User: What is the target, and where is the site?

Model: It is a DUF4143 domain-containing protein from Bacteroidota, possibly just one domain of it. The site combines a helix near the N-terminus with strand residues and the C-terminal loop.

User: Here is the target sequence: MFRDELATALRAEGRTVNTEVYKWTPFGKRYMDLDVWHNGVNLGGIEAKVGGSRYLPLQKLKDAWLDANGYPVQLVKKPDGW

The starting binder is this nanobody, numbered sequentially rather than by an antibody scheme: QVQLVESGGGLVQPGGSLRLSCVDSRSLLSLYYKNWYRQAPGKERELVAALSLVGRTKYADSVKGRFTISRDNAKNTVYLQMRDLKPEDTAVYYCNLQSVIPGDGDPWGQGTQVTVSS

Predicted complex (target, then binder):
């Protein structure tokens, strides 16, 4: 739904978008909603949230490590009313 | 900060047409839900048209069939095509973007005046 719509919008801009991607961290595996590439370059991952979902402390820790190690993770949220 | 510039407003006779534009100088429209609002003097601001990430639209009942929201992502521009304009469409029209990125803000333009008068 929201994840798929976001993937569609990114692909329309010429991005390659993979789903169900796992990343290893020293704190455990991190499952990314979307993994984004452009012109053969990895741009990082997206964590997609809907409704009242919260960004959990362990997810934040994993994502901070990934960002520090060359894989930025962008949190995105579906706007209310859609 | 995203900066929005609306244009295309003006004075028009009833039954006329105008095309409003909203240009985002700093960001990619594909990551925003796009809205047009309007506010007449003494009234609350109301949603006129909305466009999702994938082109799904919503319209206020008062404008359905007369107004069309669209986008050109290559030009970072959102449009509102207004046809069959009526005196009650007179208002300041505002472009608004809703980001999917938390804390990014939901920027508004300064507005463009549309006046429908014989």
């Amino acid at each position: 739904m929201f994840r798929d719509e976001l993937a569609t919008a990114l692909r329309a801009e010429g991005r390659t978008v993979n789903t169900e991607v796992y990343k290893w961290t020293p704190f455990g595996k991190r499952y990314m909603d979307l993994d984004v590439w452009h012109n053969g370059v990895n741009l990082g991952g997206i964590e997609a949230k809907v409704g009242g979902s919260r960004y959990l402390p362990l997810q934040k820790l994993k994502d901070a490590w990934l960002d520090a190690n060359g894989y930025p993770v962008q949190l995105v949220k579906k706007p209310d009313g859609w | 900060q995203v900066q929005l510039v609306e244009s295309g407003g003006g004075l028009v006779q009833p039954g006329g047409s105008l095309r409003l534009s909203c240009v985002d100088s700093r960001s990619l429209l594909s990551l925003y839900y796009k809205n047009w609002y309007r506010q007449a003097p003494g009234k609350e601001r109301e949603l006129v048209a909305a466009l999702s990430l994938v082109g799904r639209t919503k319209y206020a009942d008062s404008v359905k069939g007369r107004f069309t929201i669209s986008r050109d992502n290559a030009k970072n521009t959102v449009y509102l095509q207004m046809r069959d304009l009526k005196p009650e469409d007179t208002a300041v029209y505002y472009c608004n973007l809703q980001s999917v990125i938390p804390g990014d803000g939901d920027p508004w333009g300064q507005g463009t005046q549309v006046t429908v008068s014989s």

How are the designs judged?

Model: Each is compared with the template, the best design so far. Every structure and every gain, loss or tie is a computed estimate, not a measurement. The starting nanobody has no reliable modelled position on the target.

User: What does S52N do in CDR2?

Model: It ranks better and becomes the template. The binder now has a defined position, with Asn52 hydrogen bonding to the target's Glu5 and resting against that residue and Trp82. The amide reaches farther than serine's hydroxyl, which probably suits the carboxylate.

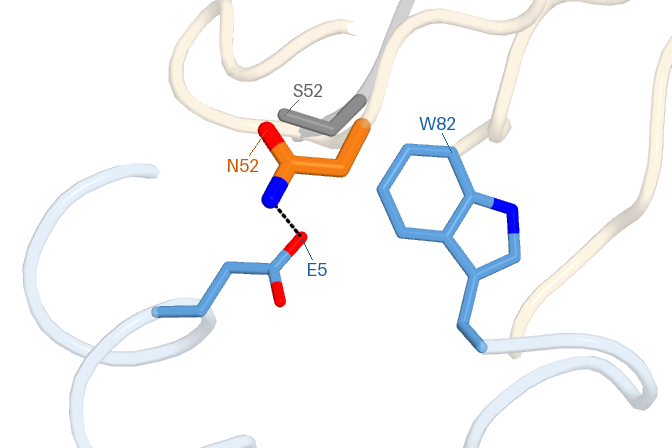
S52N beside Glu5 and Trp82, with the old side chain gray, the new one orange and target residues blue. Throughout, dashed lines are the polar contacts of just the one model drawn; the text follows the consensus of the predictions, so the two can differ.

User: And S30Y+N52L?

Model: Predicted binding is greatly reduced, and the binder cannot be placed reliably. Ser30 in CDR1 hydrogen bonds to the target's Glu13 in the template, and Asn52 to its Glu5. Leucine's side chain cannot make such a bond and tyrosine is much bulkier than serine, so either swap could be responsible.

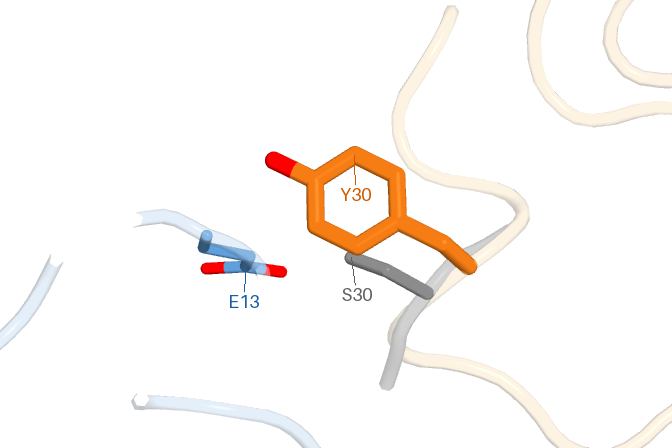
S30Y near the target's Glu13, overlaid on the template's pose.

User: How does R56H+P102I fare?

Model: This design ranks better, and both swaps enter the template. In CDR2, His56 only grazes the target's Trp82, as arginine does. In CDR3, Ile102 keeps proline's contacts with the target's Leu75 and Val76, adds Lys49 and Lys77, and forms a backbone hydrogen bond with Leu75. Isoleucine has the backbone NH that proline lacks, making it the likelier contributor, though neither swap is tested alone.

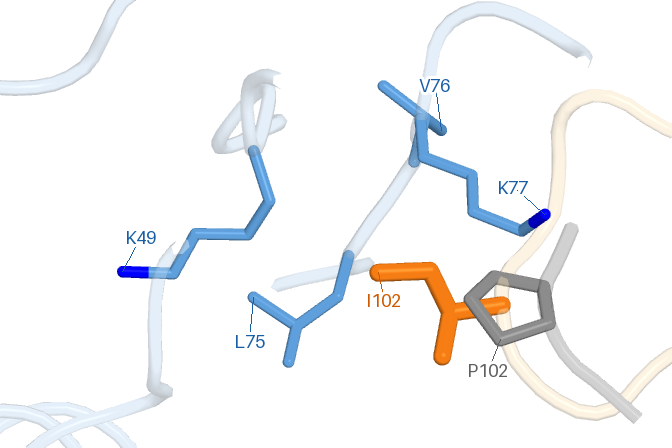
P102I with the target's Lys49, Leu75, Val76 and Lys77.

User: What about N52S+Q98E?

Model: The pair is predicted to be harmful. Ser52 still meets the target's Trp82 but loses Glu5, as do the binder's Tyr33 and the backbone of its Leu53. Glu98 in CDR3 lies against the target's Pro79 just as glutamine does. New CDR1 contacts with the target's Ala9 and Glu13 apparently do not compensate.

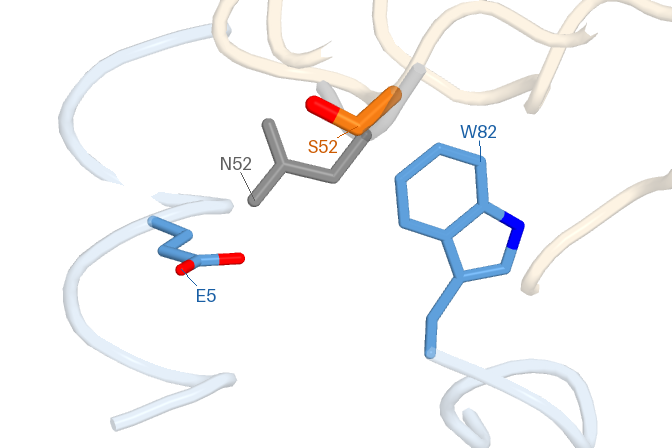
N52S beside the target's Glu5 and Trp82.

User: What happens with L53N?

Model: It ranks worse. Leu53 in CDR2 covers the target's Glu5, Leu6 and Ala9, and its backbone hydrogen bonds to Glu5. Asparagine keeps only Ala9, and neighboring Asn52 also fits less closely against Glu5. A polar amide seems a poor match for this partly hydrophobic helix face.

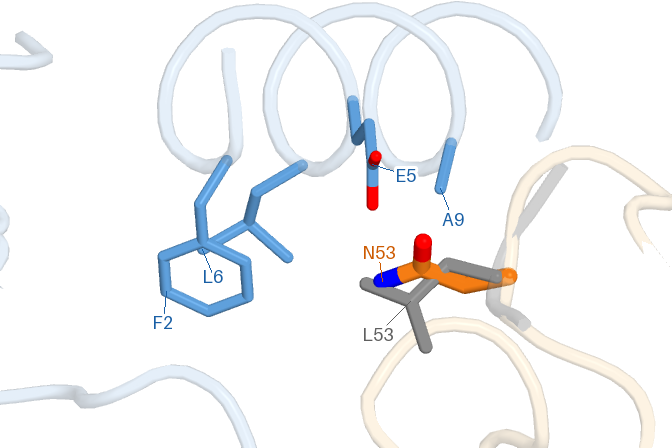
L53N with the target's Phe2, Glu5, Leu6 and Ala9.

User: And D104E in CDR3?

Model: Predicted binding is essentially unchanged, so the template stays. Neither acidic residue has a lasting contact with the target. The binder's Ile101 settles against the target's Gln74, without evident benefit.

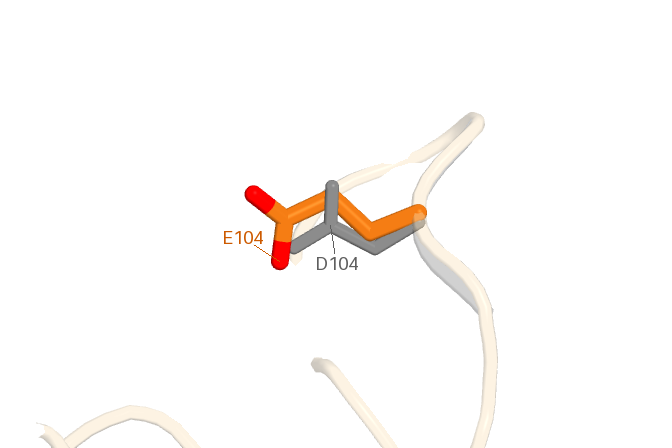
D104E, with no target residue near enough to draw.

User: What comes of I101E+I102M?

Model: The design ranks far worse and has no dependable placement. In the template, Ile101 skims the target's Gln74, Leu75 and Val76, while Ile102 sits closely along that strand. A charge beside hydrophobic residues may be costly, as may replacing a branched side chain with flexible methionine. The effects cannot be separated.

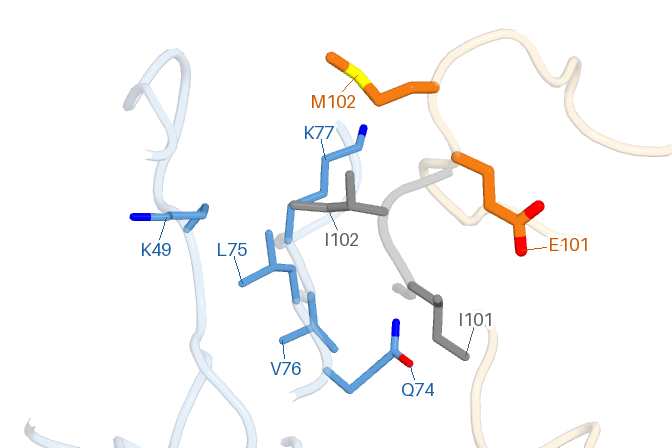
I101E+I102M overlaid on the template's pose, with the target's Lys49, Gln74, Leu75, Val76 and Lys77.

User: What does N52S do alone?

Model: Predicted binding is reduced. Ser52 again keeps the target's Trp82 but loses Glu5, and the binder's Tyr33 and Leu53 lose contacts with Glu5 too. Its Gln98 gains hydrogen bonds to the target's Trp82 and Asp80 backbone, yet these fall short. Asn52 appears to help hold its neighbors around Glu5.

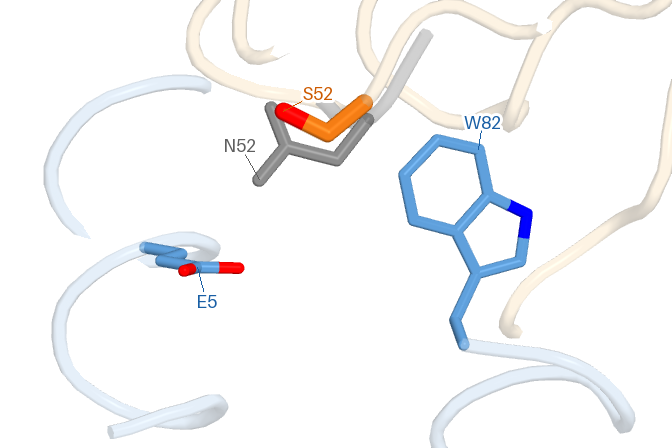
N52S alone, beside the target's Glu5 and Trp82.

User: And N52M?

Model: That swap is predicted to be very harmful. Methionine still touches the target's Glu5 and Trp82, but the hydrogen bond is gone and the binder's Tyr33 fits less closely against Glu5. Its Val54 does gain the target's Ala9. Together with the serine result, this suggests the position needs a donor of the right length, though the contacts do not explain why the drop is so large.

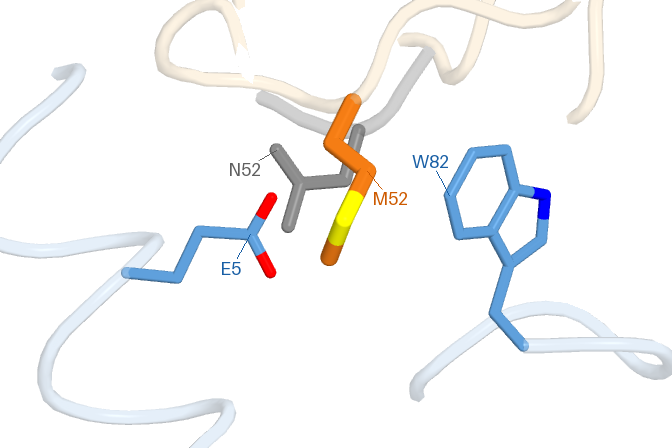
N52M beside the target's Glu5 and Trp82.

User: How about L51Q+S99R?

Model: It ranks much worse. In CDR2, Gln51 brushes the target's Trp82 as leucine does, and in CDR3, Arg99 loses serine's faint contact with the target's Pro79. Such small contact changes do not account for the result. Either swap might disturb the binder's own loops.

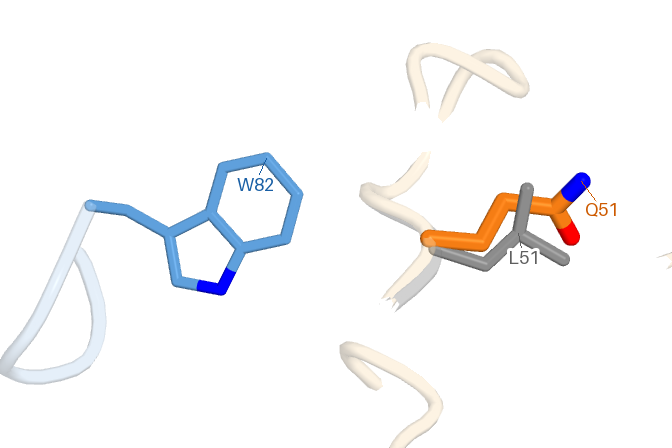
L51Q near the target's Trp82.

User: What is the result for L28S+Q98E?

Model: Predicted binding is improved, and this becomes the template. Ser28 in CDR1 lightly touches the target's Glu13, whereas leucine has no consistent partner. Glu98 keeps glutamine's contact with the target's Pro79. The contacts leave the gain unexplained, and neither swap can be credited individually.

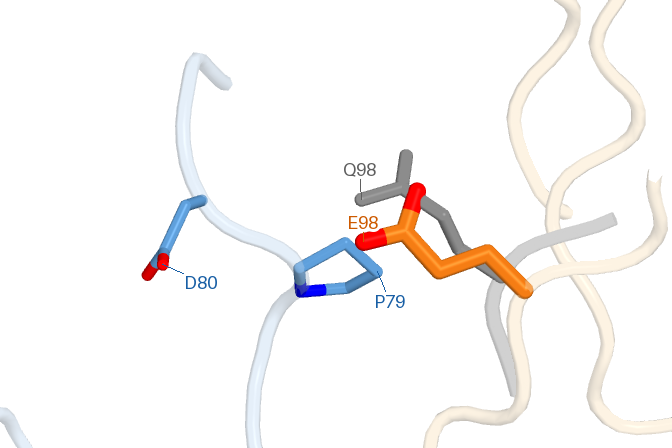
Q98E beside the target's Pro79 and Asp80.

User: And S30P+G105D?

Model: The pair is predicted to be harmless, with no real gain, so it is not kept. Pro30 rests against the target's Glu13, which Ser30 only grazes in this template. Position 105 in CDR3 has no persistent target contact as either glycine or aspartate.

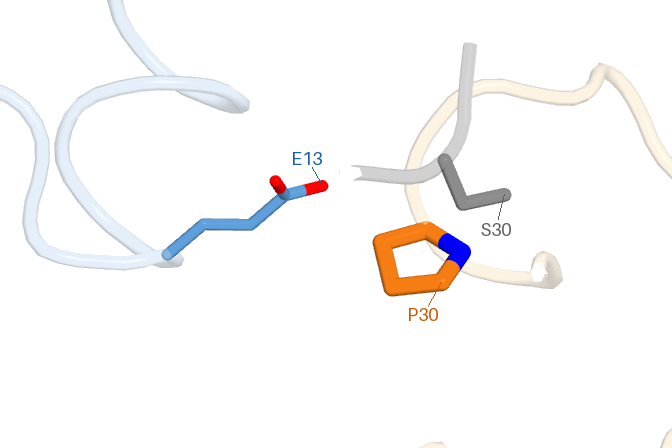
S30P, from S30P+G105D, near the target's Glu13.

User: What about S30P+D106S?

Model: It ranks about level with the template, which stays. Here Pro30 makes no lasting contact, although the binder's Leu31 meets the target's Leu10. Position 106 in CDR3 has no regular partner before or after, so its charge seems to matter little.

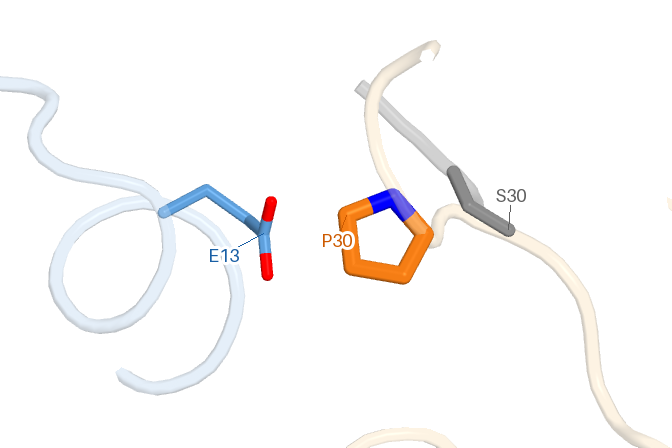
S30P, from S30P+D106S, near the target's Glu13.

User: How does S30E+L53R do?

Model: Predicted binding is sharply reduced, leaving no trustworthy placement. Glu30 would bring a negative charge near the target's Glu13, which serine merely brushes. Arg53 would put a long, charged side chain where leucine covers the target's Glu5, Leu6 and Ala9. That fits the earlier loss with asparagine at 53, but either swap may contribute.

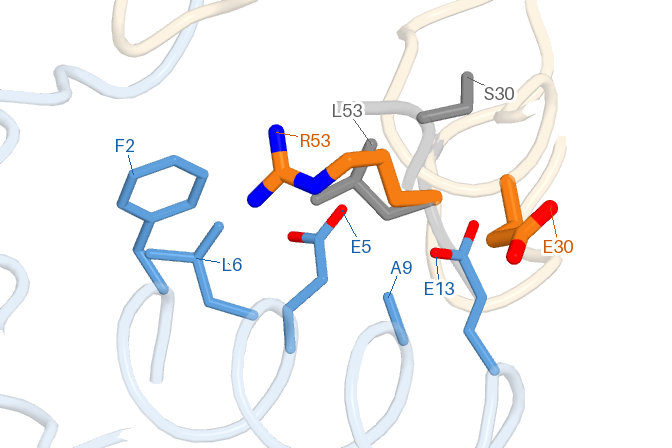
S30E+L53R overlaid on the template's pose, with the target's Phe2, Glu5, Leu6, Ala9 and Glu13.

User: What does G105D do by itself?

Model: It is predicted to be harmless but is not carried forward. Like glycine, the aspartate does not engage the target, so the added charge probably faces solvent.

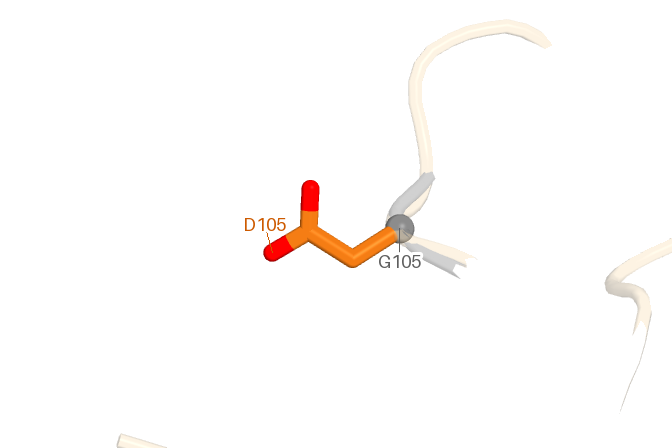
G105D, with no target residue within drawing range.

User: And S30P by itself?

Model: Predicted binding is about unchanged, and the template keeps serine. Proline sits closer against the target's Glu13, but extra contact at this edge of the site seems to add little.

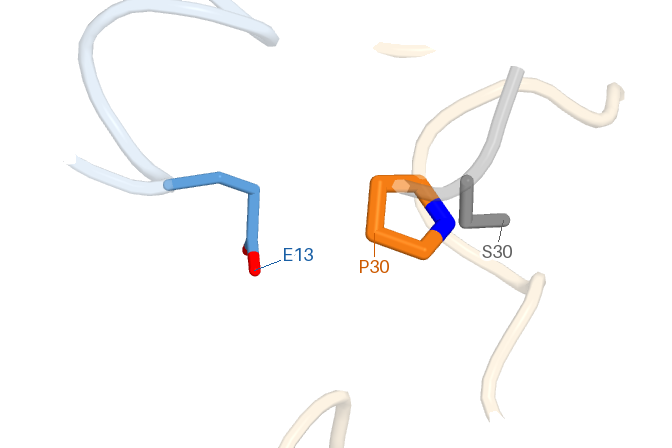
S30P alone, near the target's Glu13.

User: What happens with Y33E+V54S?

Model: This design ranks far worse, with no convincing position on the target. Tyr33 in CDR1 bridges the helix and loop, touching the target's Phe2, Glu5, Pro79 and Trp82 and hydrogen bonding to Glu5. Glutamate removes the ring and would put like charges together. Serine also gives up the nonpolar surface that Val54 in CDR2 sets against the target's Glu5 and Thr8. Losing tyrosine looks more serious, but that is an inference.

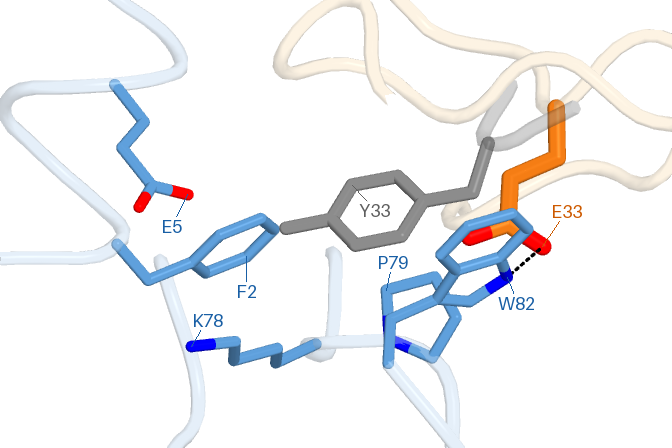
Y33E with the target's Phe2, Glu5, Lys78, Pro79 and Trp82.

User: And L31Y+V100D?

Model: The pair is predicted to be strongly harmful, and the binder's placement becomes uncertain. Val100 in CDR3 nestles among the target's Phe2, Val76 and Pro79, with a backbone hydrogen bond to Lys77. Aspartate would likely bury a charge there. Leu31 in CDR1 only skims the target's Leu6 and Leu10, but a larger tyrosine could crowd them, so the cause is not isolated.

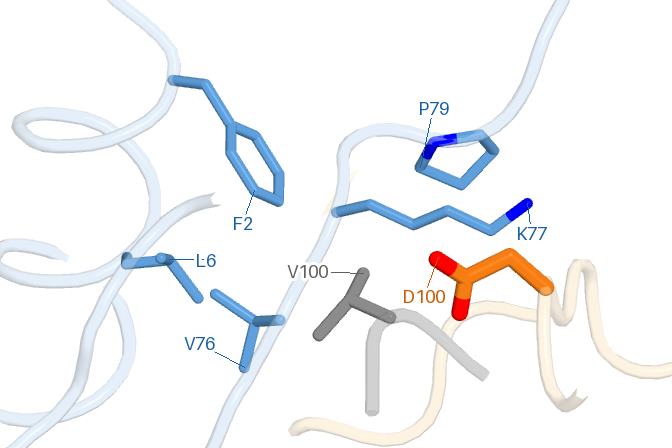
V100D overlaid on the template's pose, with the target's Phe2, Leu6, Val76, Lys77 and Pro79.

User: Which design is best overall?

Model: The one carrying L28S+S52N+R56H+Q98E+P102I. It ranks far better than the start, and its interface is predicted with moderate confidence. Its sequence is: QVQLVESGGGLVQPGGSLRLSCVDSRSSLSLYYKNWYRQAPGKERELVAALNLVGHTKYADSVKGRFTISRDNAKNTVYLQMRDLKPEDTAVYYCNLESVIIGDGDPWGQGTQVTVSS

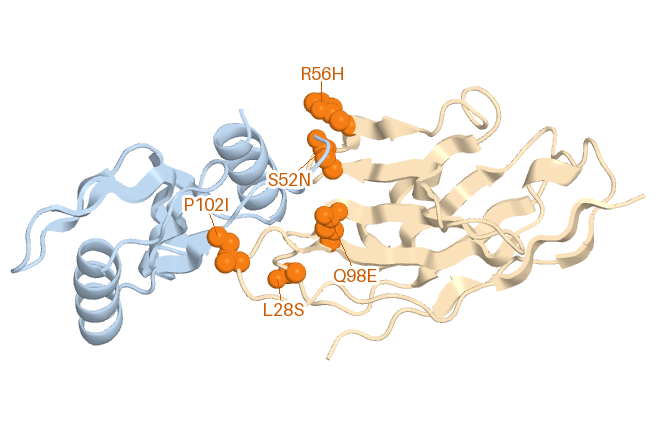
The final complex, with the target pale blue, the binder pale orange and side chains that differ from the start as orange spheres.

User: So what does this target want from a binder?

Model: The predictions favor hydrogen bond donors around the target's Glu5, supplied by the binder's Tyr33, Asn52 and Leu53 backbone. Asparagine is the best residue tried at 52, and hydrophobic leucine beats asparagine at 53, with Val54 alongside on the helix. The target's Trp82 is covered by the binder's Tyr33, Ala50, Asn52 and Lys58, and Lys58 also hydrogen bonds to the target's Gly81 backbone.

Along the target's strand and adjoining loop, they favor branched hydrophobic residues with free backbone NH groups. The binder's Val100 and Ile102 pair with the backbone of the target's Lys77 and Leu75, while its Glu98 rests on the target's Pro79.

The binder's positions 104 to 106 tolerate the swaps tried, and 30 accepts proline. The predictions argue against serine or methionine at 52 and, less certainly because those swaps come in pairs, against charges at 33, 53, 100 or 101 and against changing Leu51 and Ser99.